Q: How can a nanobody grip a site that mixes greasy side chains with polar groups that need hydrogen-bond partners once water is displaced? That is the problem on this HPr domain-containing protein from Metabacillus, where a largely hydrophobic helical patch borders a more polar loop.

The target sequence is: MRVKDIKITQNLSVTKLIELTEVANKFESEIHIVGKHYKVDAKSLMGLLATIRNEEVTILTKGEDEEEAIKEFIKLLI

The starting nanobody is: QVQLVESGGGLVQSGDSLRLSCTASGRLSNFLSVGWYRQAPGKRRELVADITILGVTNYADSVKGRFTISRDNTKDTVYLQMNSLKPEDTAVYYCNAIGLSTLGQYWGKGTQVTVSS

A model of the two together, with the target as the first chain:
């Protein structure tokens, strides 16, 4: 399992959230975003739409490609 | 097949307000989101604000506190209330919608907003 704390600096437009889910779905690993009051599956567009905020979050990846997944996914948020 | 019609643009002075309207040819419930982008001459098109089917709003930092996006599902219309306009807000403003099922993007023709000093 890989864990990284970041501050989201990118604007979280719907187009960005679609991009996040498309990139997340390329990886075998589970990818979760943990915010102040939520934990959301990064592969779920409706989940992201309902929950994600510009705040400090923890990114969690777990799976065979977890190291590449966390590296590539975080690039979309910072 | 989807048509988005913008209205409400114009020439105003710095500090003035304008309200833009975007009316969809179909139901707003057919869209995951509806929003506004703008493009000034020589610049890339940038997000101004969007509002999702869940009612969640998102704003560019440059407009936070000055602009408000809202929707009226009974009129299938999304509004952008633009207060405290600055010359830097001068651009063509485009309505954008994202289809709920296809995630396809639809664009209006744009409406010019010009803010003079």
């Amino acid at each position: 399992m890989r864990v990284k704390d970041i501050k989201i600096t990118q604007n979280l437009s719907v187009t960005k959230l679609i991009e996040l889910t498309e990139v997340a779905n390329k990886f075998e690993s589970e990818i979760h975003i943990v915010g102040k009051h939520y934990k959301v599956d990064a592969k779920s567009l409706m989940g992201l739409l309902a929950t994600i905020r510009n705040e400090e979050v923890t990114i969690l990846t777990k799976g065979e490609d977890e190291e590449e997944a966390i590296k590539e996914f975080i690039k979309l948020l910072i | 097949q989807v048509q988005l019609v913008e209205s409400g643009g114009g020439l105003v002075q710095s500090g003035d307000s304008l309200r833009l309207s975007c009316t969809a040819s179909g139901r707003l419930s057919n869209f995951l989101s509806v929003g506004w982008y703008r493009q000034a001459p020589g610049k890339r098109r940038e997000l101004v604000a969007d509002i999702t089917i869940l009612g969640v709003t998102n704003y560019a930092d440059s407009v936070k506190g000055r602009f408000t996006i809202s929707r009226d599902n009974t009129k299938d219309t999304v509004y952008l209330q633009m207060n405290s306009l600055k010359p830097e807000d001068t651009a063509v403003y485009y309505c954008n919608a994202i289809g709920l099922s296809t995630l396809g993007q639809y664009w209006g023709k744009g409406t010019q907003v010009t803010v003079s000093s």

A: Every binding verdict here comes from predicted structures, with nothing measured. Numbering runs sequentially along each chain, not by an antibody scheme.

At the start, binder Leu32 and Ser33 in CDR1, Thr52 and Leu54 in CDR2, and Ile98 and Leu103 in CDR3 cover the target's helical residues Val14, Ile18, Leu45, Met46, Leu49 and Ala50. Binder Asp50 hydrogen-bonds to the backbone of target Val14. Along the loop, binder Asn58 and the Tyr59 backbone hydrogen-bond to target Asn11, while framework Leu47 rests against target Ser13.

Q: What does D50N do in CDR2?

A: It gives a far poorer predicted binder than the start. Asp50 bonds to the backbone of target Val14, whereas the asparagine variant cannot be placed reliably. Val14 sits at the start of a helix, where exposed backbone NH groups often suit a carboxylate, so losing the charge is a plausible cause.

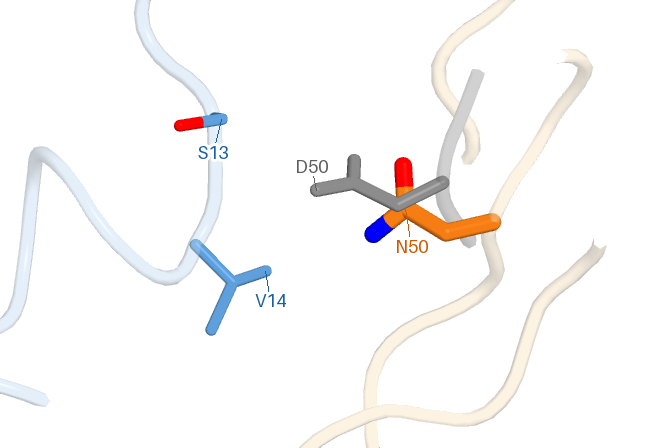
D50N beside target Ser13 and Val14, with the old side chain gray, the new one orange and target residues blue. Dashes in these pictures mark polar contacts in a single prediction; some don't hold up in repeat predictions, and the text doesn't count them.

Q: And D50L+V56F, both in CDR2?

A: This variant scores far below the start, and its binding geometry is uncertain. Leucine's side chain cannot hydrogen-bond to target Val14, and phenylalanine adds bulk where binder Val56 only grazes target Leu49. Their effects cannot be separated.

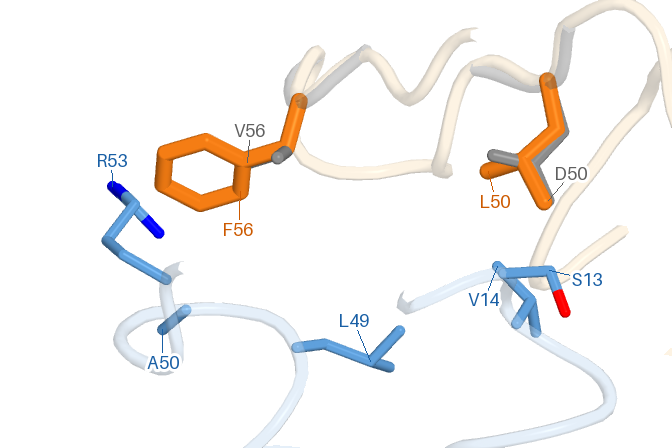
D50L+V56F laid onto the earlier design's pose, with target Ser13, Val14, Leu49, Ala50 and Arg53.

Q: What about L32R+V56D, across CDR1 and CDR2?

A: The result is a much poorer predicted binder, with no dependable placement. Binder Leu32 lies against target Val14 and Leu49, which offer arginine's charge no partner. The new aspartate near target Leu49 may also contribute.

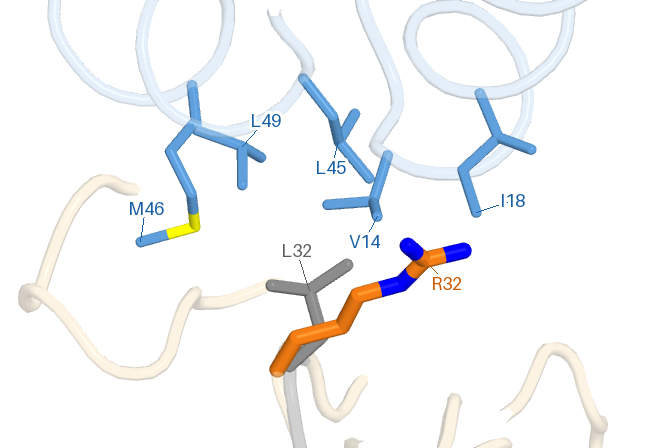
L32R laid onto the earlier design's pose, with target Val14, Ile18, Leu45, Met46 and Leu49.

Q: How does F31L+G104A fare, in CDR1 and CDR3?

A: It scores above the start and becomes the best design so far, so both mutations carry forward. Neither position touches the target consistently, before or after, so contacts do not explain the gain.

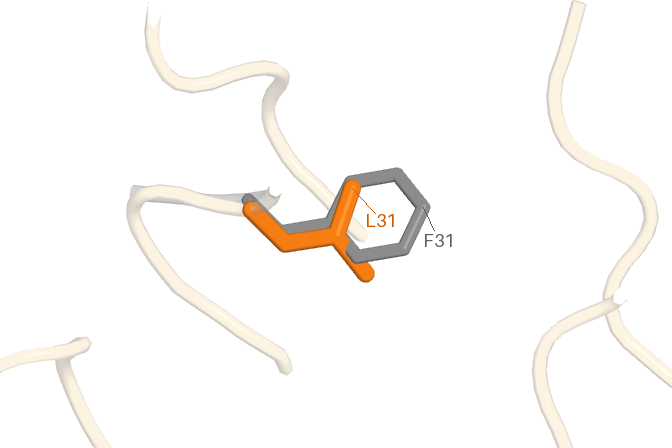
F31L, with no target residue close enough to be drawn.

Q: What happens on adding D50F+Q105S?

A: The variant falls far below the best design so far and has no trustworthy pose. Phenylalanine cannot supply Asp50's hydrogen bond to target Val14. Gln105 in CDR3 only brushes target Thr15, making position 50 the likelier cause, though the pair does not isolate it.

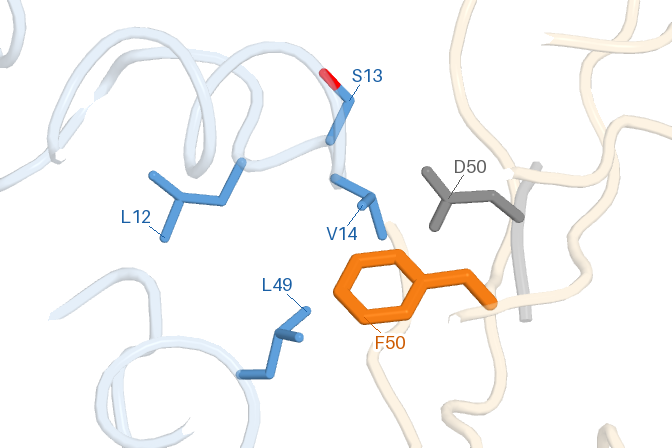
D50F with target Leu12, Ser13, Val14 and Leu49.

Q: And D50S alone?

A: It is a far poorer predicted binder, with an unresolved interface. Serine can form hydrogen bonds, but it is short and neutral. Together with D50N, this suggests that polarity alone is not enough at the target's Val14 backbone.

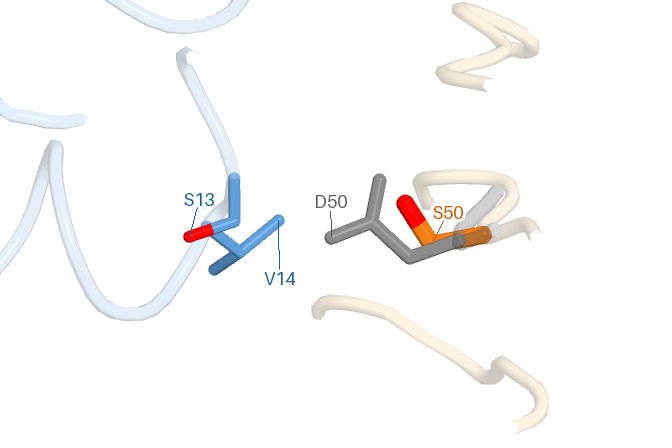
D50S with target Ser13 and Val14.

Q: What does I98R+L103P do in CDR3?

A: It scores far below the best design so far. Binder Ile98 covers target Val14 and Ile18, and binder Leu103 meets target Ile18 and Leu45; the replacements cannot be located with confidence. Arginine may bury a charge, and proline may distort the loop.

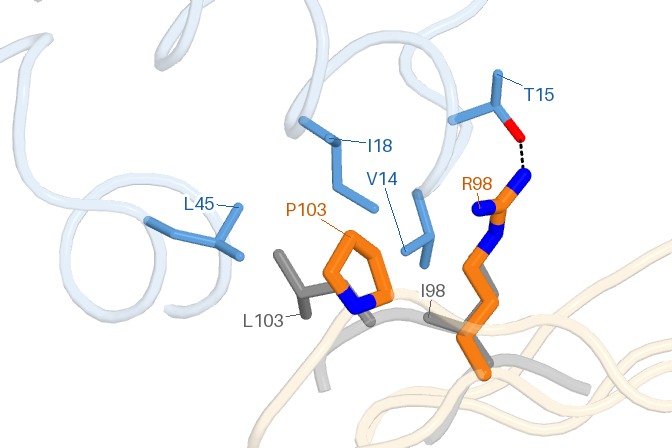
I98R+L103P with target Val14, Thr15, Ile18 and Leu45.

Q: How about L32V+S33T in CDR1?

A: This pair makes a much poorer predicted binder, with no reliable docked arrangement. Both original residues touch target Val14, and Leu32 also reaches target Leu49. Valine may fall short, or threonine's extra methyl may crowd the contact.

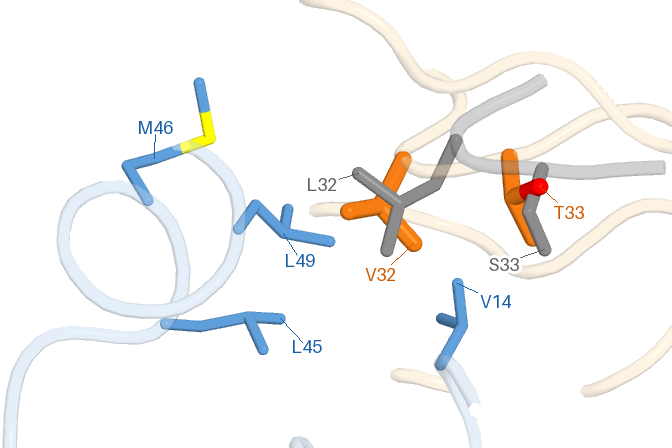
L32V+S33T with target Val14, Leu45, Met46 and Leu49.

Q: And L54F+I98N, in CDR2 and CDR3?

A: The variant lands far below the best design so far, and its contacts are uncertain. Binder Leu54 fits against target Met46, Leu49 and Ala50, where a ring may be too bulky. Asparagine, meanwhile, would replace hydrocarbon with an amide beside target Val14 and Ile18.

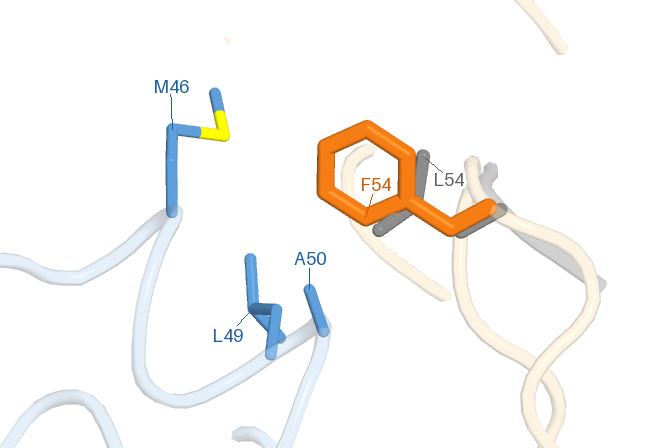
L54F with target Met46, Leu49 and Ala50.

Q: What comes of S33V+D50L?

A: A far poorer predicted binder, without a settled pose. Both binder positions face target Val14. Valine adds bulk at one, and leucine removes the hydrogen-bonding group at the other, so extra hydrophobicity apparently cannot substitute for the aspartate.

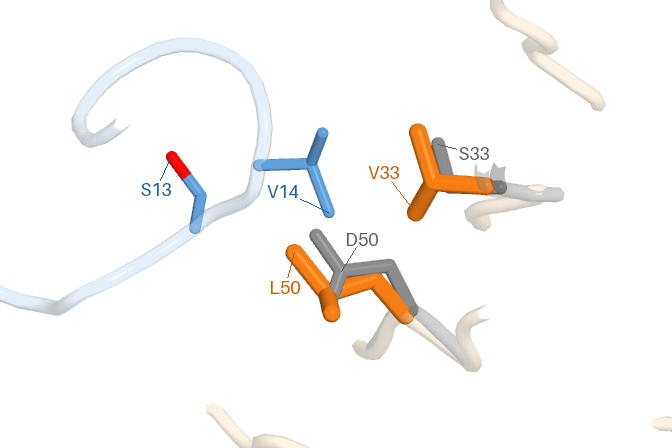
S33V+D50L laid onto the earlier design's pose, with target Ser13 and Val14.

Q: What about D50L+N58Y in CDR2?

A: It scores far below the best design so far and cannot be positioned reliably. It replaces the side chains that hydrogen-bond to target Val14 and Asn11, which probably undermines the polar edge of the interface.

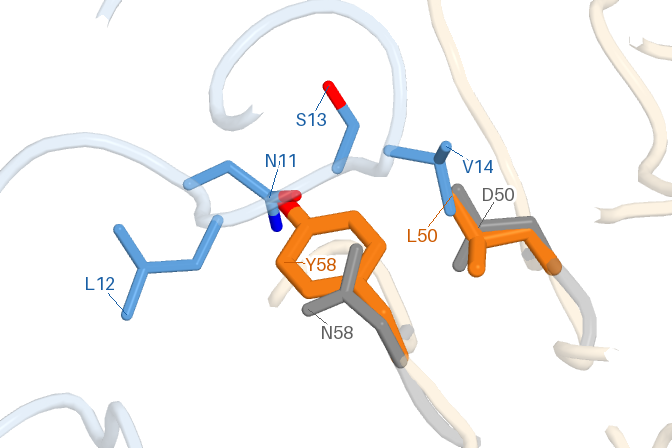
D50L+N58Y laid onto the earlier design's pose, with target Asn11, Leu12, Ser13 and Val14.

Q: And T52N, also in CDR2?

A: This is a far better predicted binder, and T52N joins F31L+G104A in the best design so far. Just before the mutation, Thr52 only skims target Val14 and Leu49. Asn52 rests against Leu49 and hydrogen-bonds to its backbone. The amide reaches farther than threonine's hydroxyl, plausibly far enough to satisfy an exposed carbonyl. The gain comes even though binder Leu103 loses contact with target Leu45.

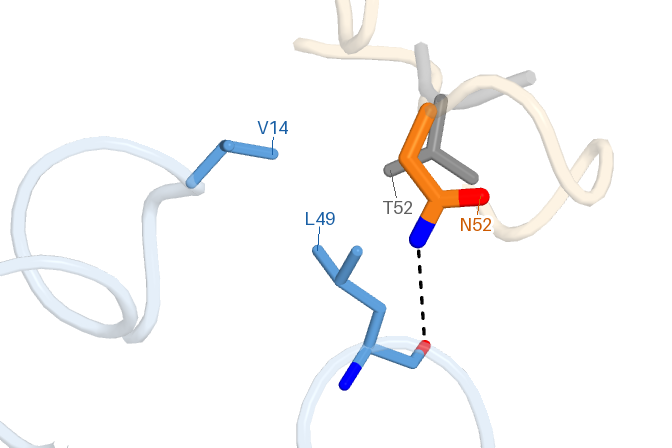
T52N with target Val14 and Leu49.

Q: How does S33A+V34T fare in CDR1?

A: It scores above the best design so far, and both mutations are kept. Ala33 touches target Val14 as serine does, while binder position 34 has no consistent target contact in either form. Dropping a hydroxyl beside a nonpolar side chain may help, but the contacts at these positions are unchanged and neither mutation is isolated.

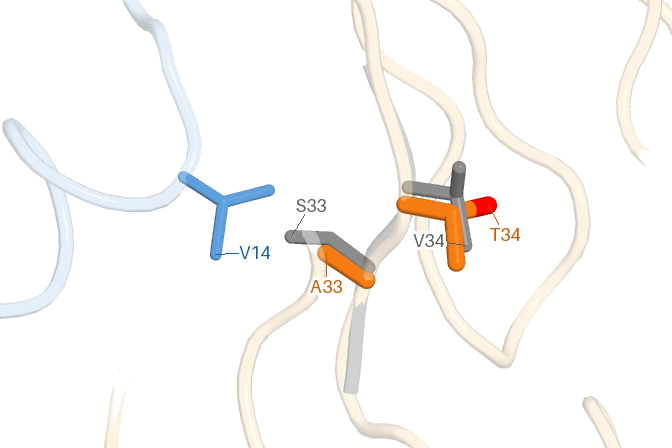
S33A+V34T with target Val14.

Q: What does L54Y+I98Q do?

A: It yields a much poorer predicted binder whose placement is unclear. Tyrosine would bring a large ring to target Met46, Leu49 and Ala50, and glutamine an amide to target Val14 and Ile18. As with L54F+I98N, losing either aliphatic contact could be responsible.

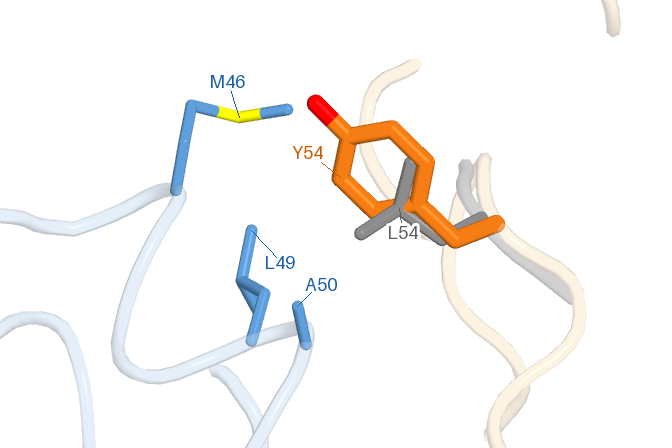
L54Y laid onto the earlier design's pose, with target Met46, Leu49 and Ala50.

Q: And D50H+I98L?

A: That pair scores far below the best design so far, with no dependable interface. Asp50 now both touches target Val14 and bonds to its backbone, and histidine lacks its negative charge. This could account for the drop, leaving open whether leucine can stand in for Ile98 against target Val14 and Ile18.

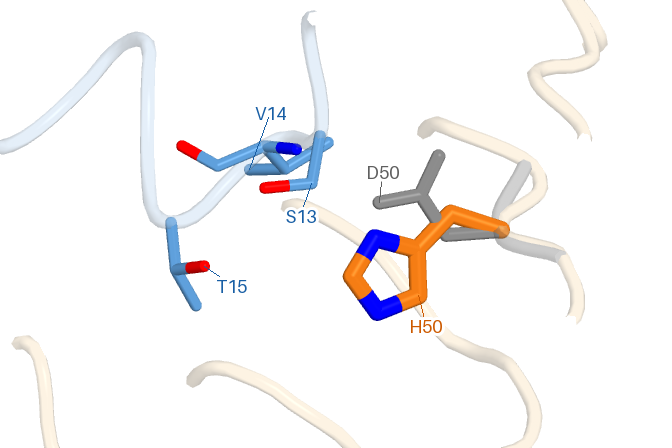
D50H laid onto the earlier design's pose, with target Ser13, Val14 and Thr15.

Q: What about L32E alone?

A: The variant is a far poorer predicted binder and has no convincing pose. In the best design so far, Leu32 nestles among target Val14, Ile18 and Leu49. Glutamate would probably pay heavily to shed its water on that hydrocarbon surface.

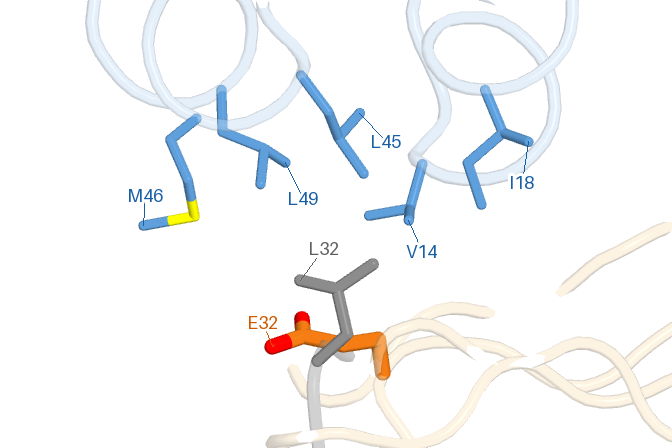
L32E with target Val14, Ile18, Leu45, Met46 and Leu49.

Q: How does L32I+N52S compare?

A: It sits far below the best design so far. Ile32 touches target Leu45 and Leu49, giving up Val14 and Ile18. Ser52 loses the backbone hydrogen bond and only grazes target Val14 and Leu49. Binder Ile98 also loses target Val14. A new hydrogen bond from binder Tyr37 to target Thr15, and renewed contact between binder Leu103 and target Leu45, evidently do not compensate. Changed branching at 32, shorter reach at 52, or both may be responsible.

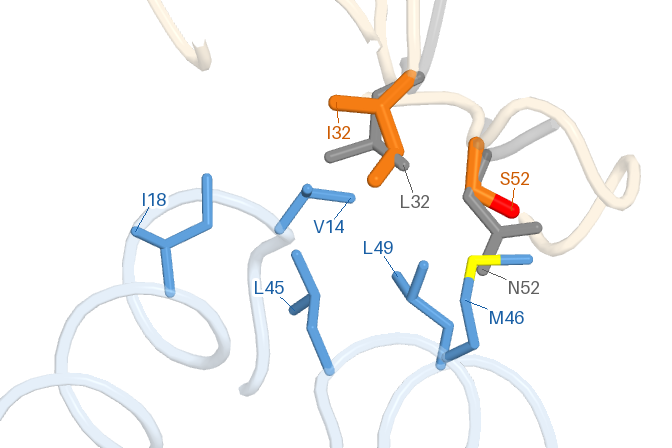
L32I+N52S with target Val14, Ile18, Leu45, Met46 and Leu49.

Q: And N58F+G99T, in CDR2 and CDR3?

A: It is a much poorer predicted binder. Phe58 lies along target Asn11, Leu12 and Ser13, but Asn11 loses its hydrogen bonds to both binder Asn58 and the Tyr59 backbone. Nonpolar contact seems a poor exchange for them. Binder position 99 makes no lasting target contact either way, although replacing glycine could alter CDR3's shape.

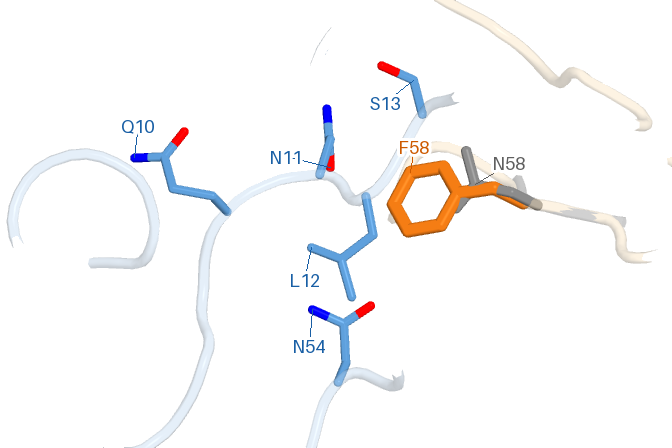
N58F with target Gln10, Asn11, Leu12, Ser13 and Asn54.

Q: Which design comes out best overall?

A: The one carrying F31L+S33A+V34T+T52N+G104A. It scores far above the start, and its interface is predicted with confidence.

Its sequence is: QVQLVESGGGLVQSGDSLRLSCTASGRLSNLLATGWYRQAPGKRRELVADINILGVTNYADSVKGRFTISRDNTKDTVYLQMNSLKPEDTAVYYCNAIGLSTLAQYWGKGTQVTVSS

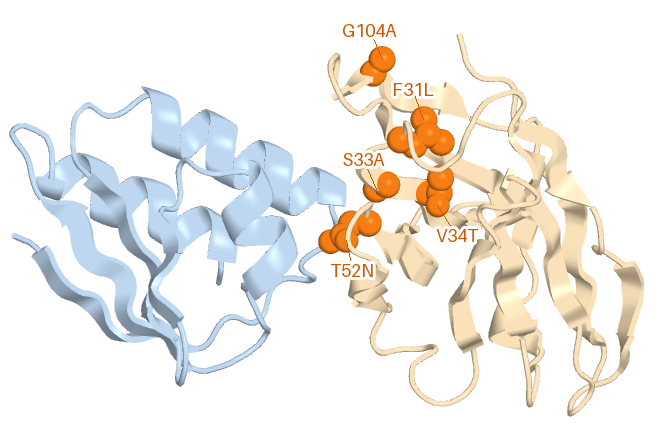
The whole final complex, with the target pale blue, the binder pale orange and the side chains that differ from the start as orange spheres.

Q: What does this target want from a binder?

A: The predictions favor aliphatic contacts bordered by well-placed hydrogen bonds. On the polar side, they favor binder Asp50 at the target's Val14 backbone, binder Asn52 at its Leu49 backbone, and binder Asn58 with the Tyr59 backbone at its Asn11. On the nonpolar side, they favor binder Leu32, a small Ala33, Ile98 and Leu103 around target Val14 and Ile18, with binder Leu54 over target Met46, Leu49 and Ala50.

Single mutations support Leu32, Asp50 and Asn52, while the other preferences rest on paired mutations or modelled contacts. The predictions argue against replacing Asp50 or putting a charge at 32. More tentatively, they disfavor beta-branched side chains at 32 or 33, polar ones at 98, aromatic rings at 54 or 58, and proline at 103.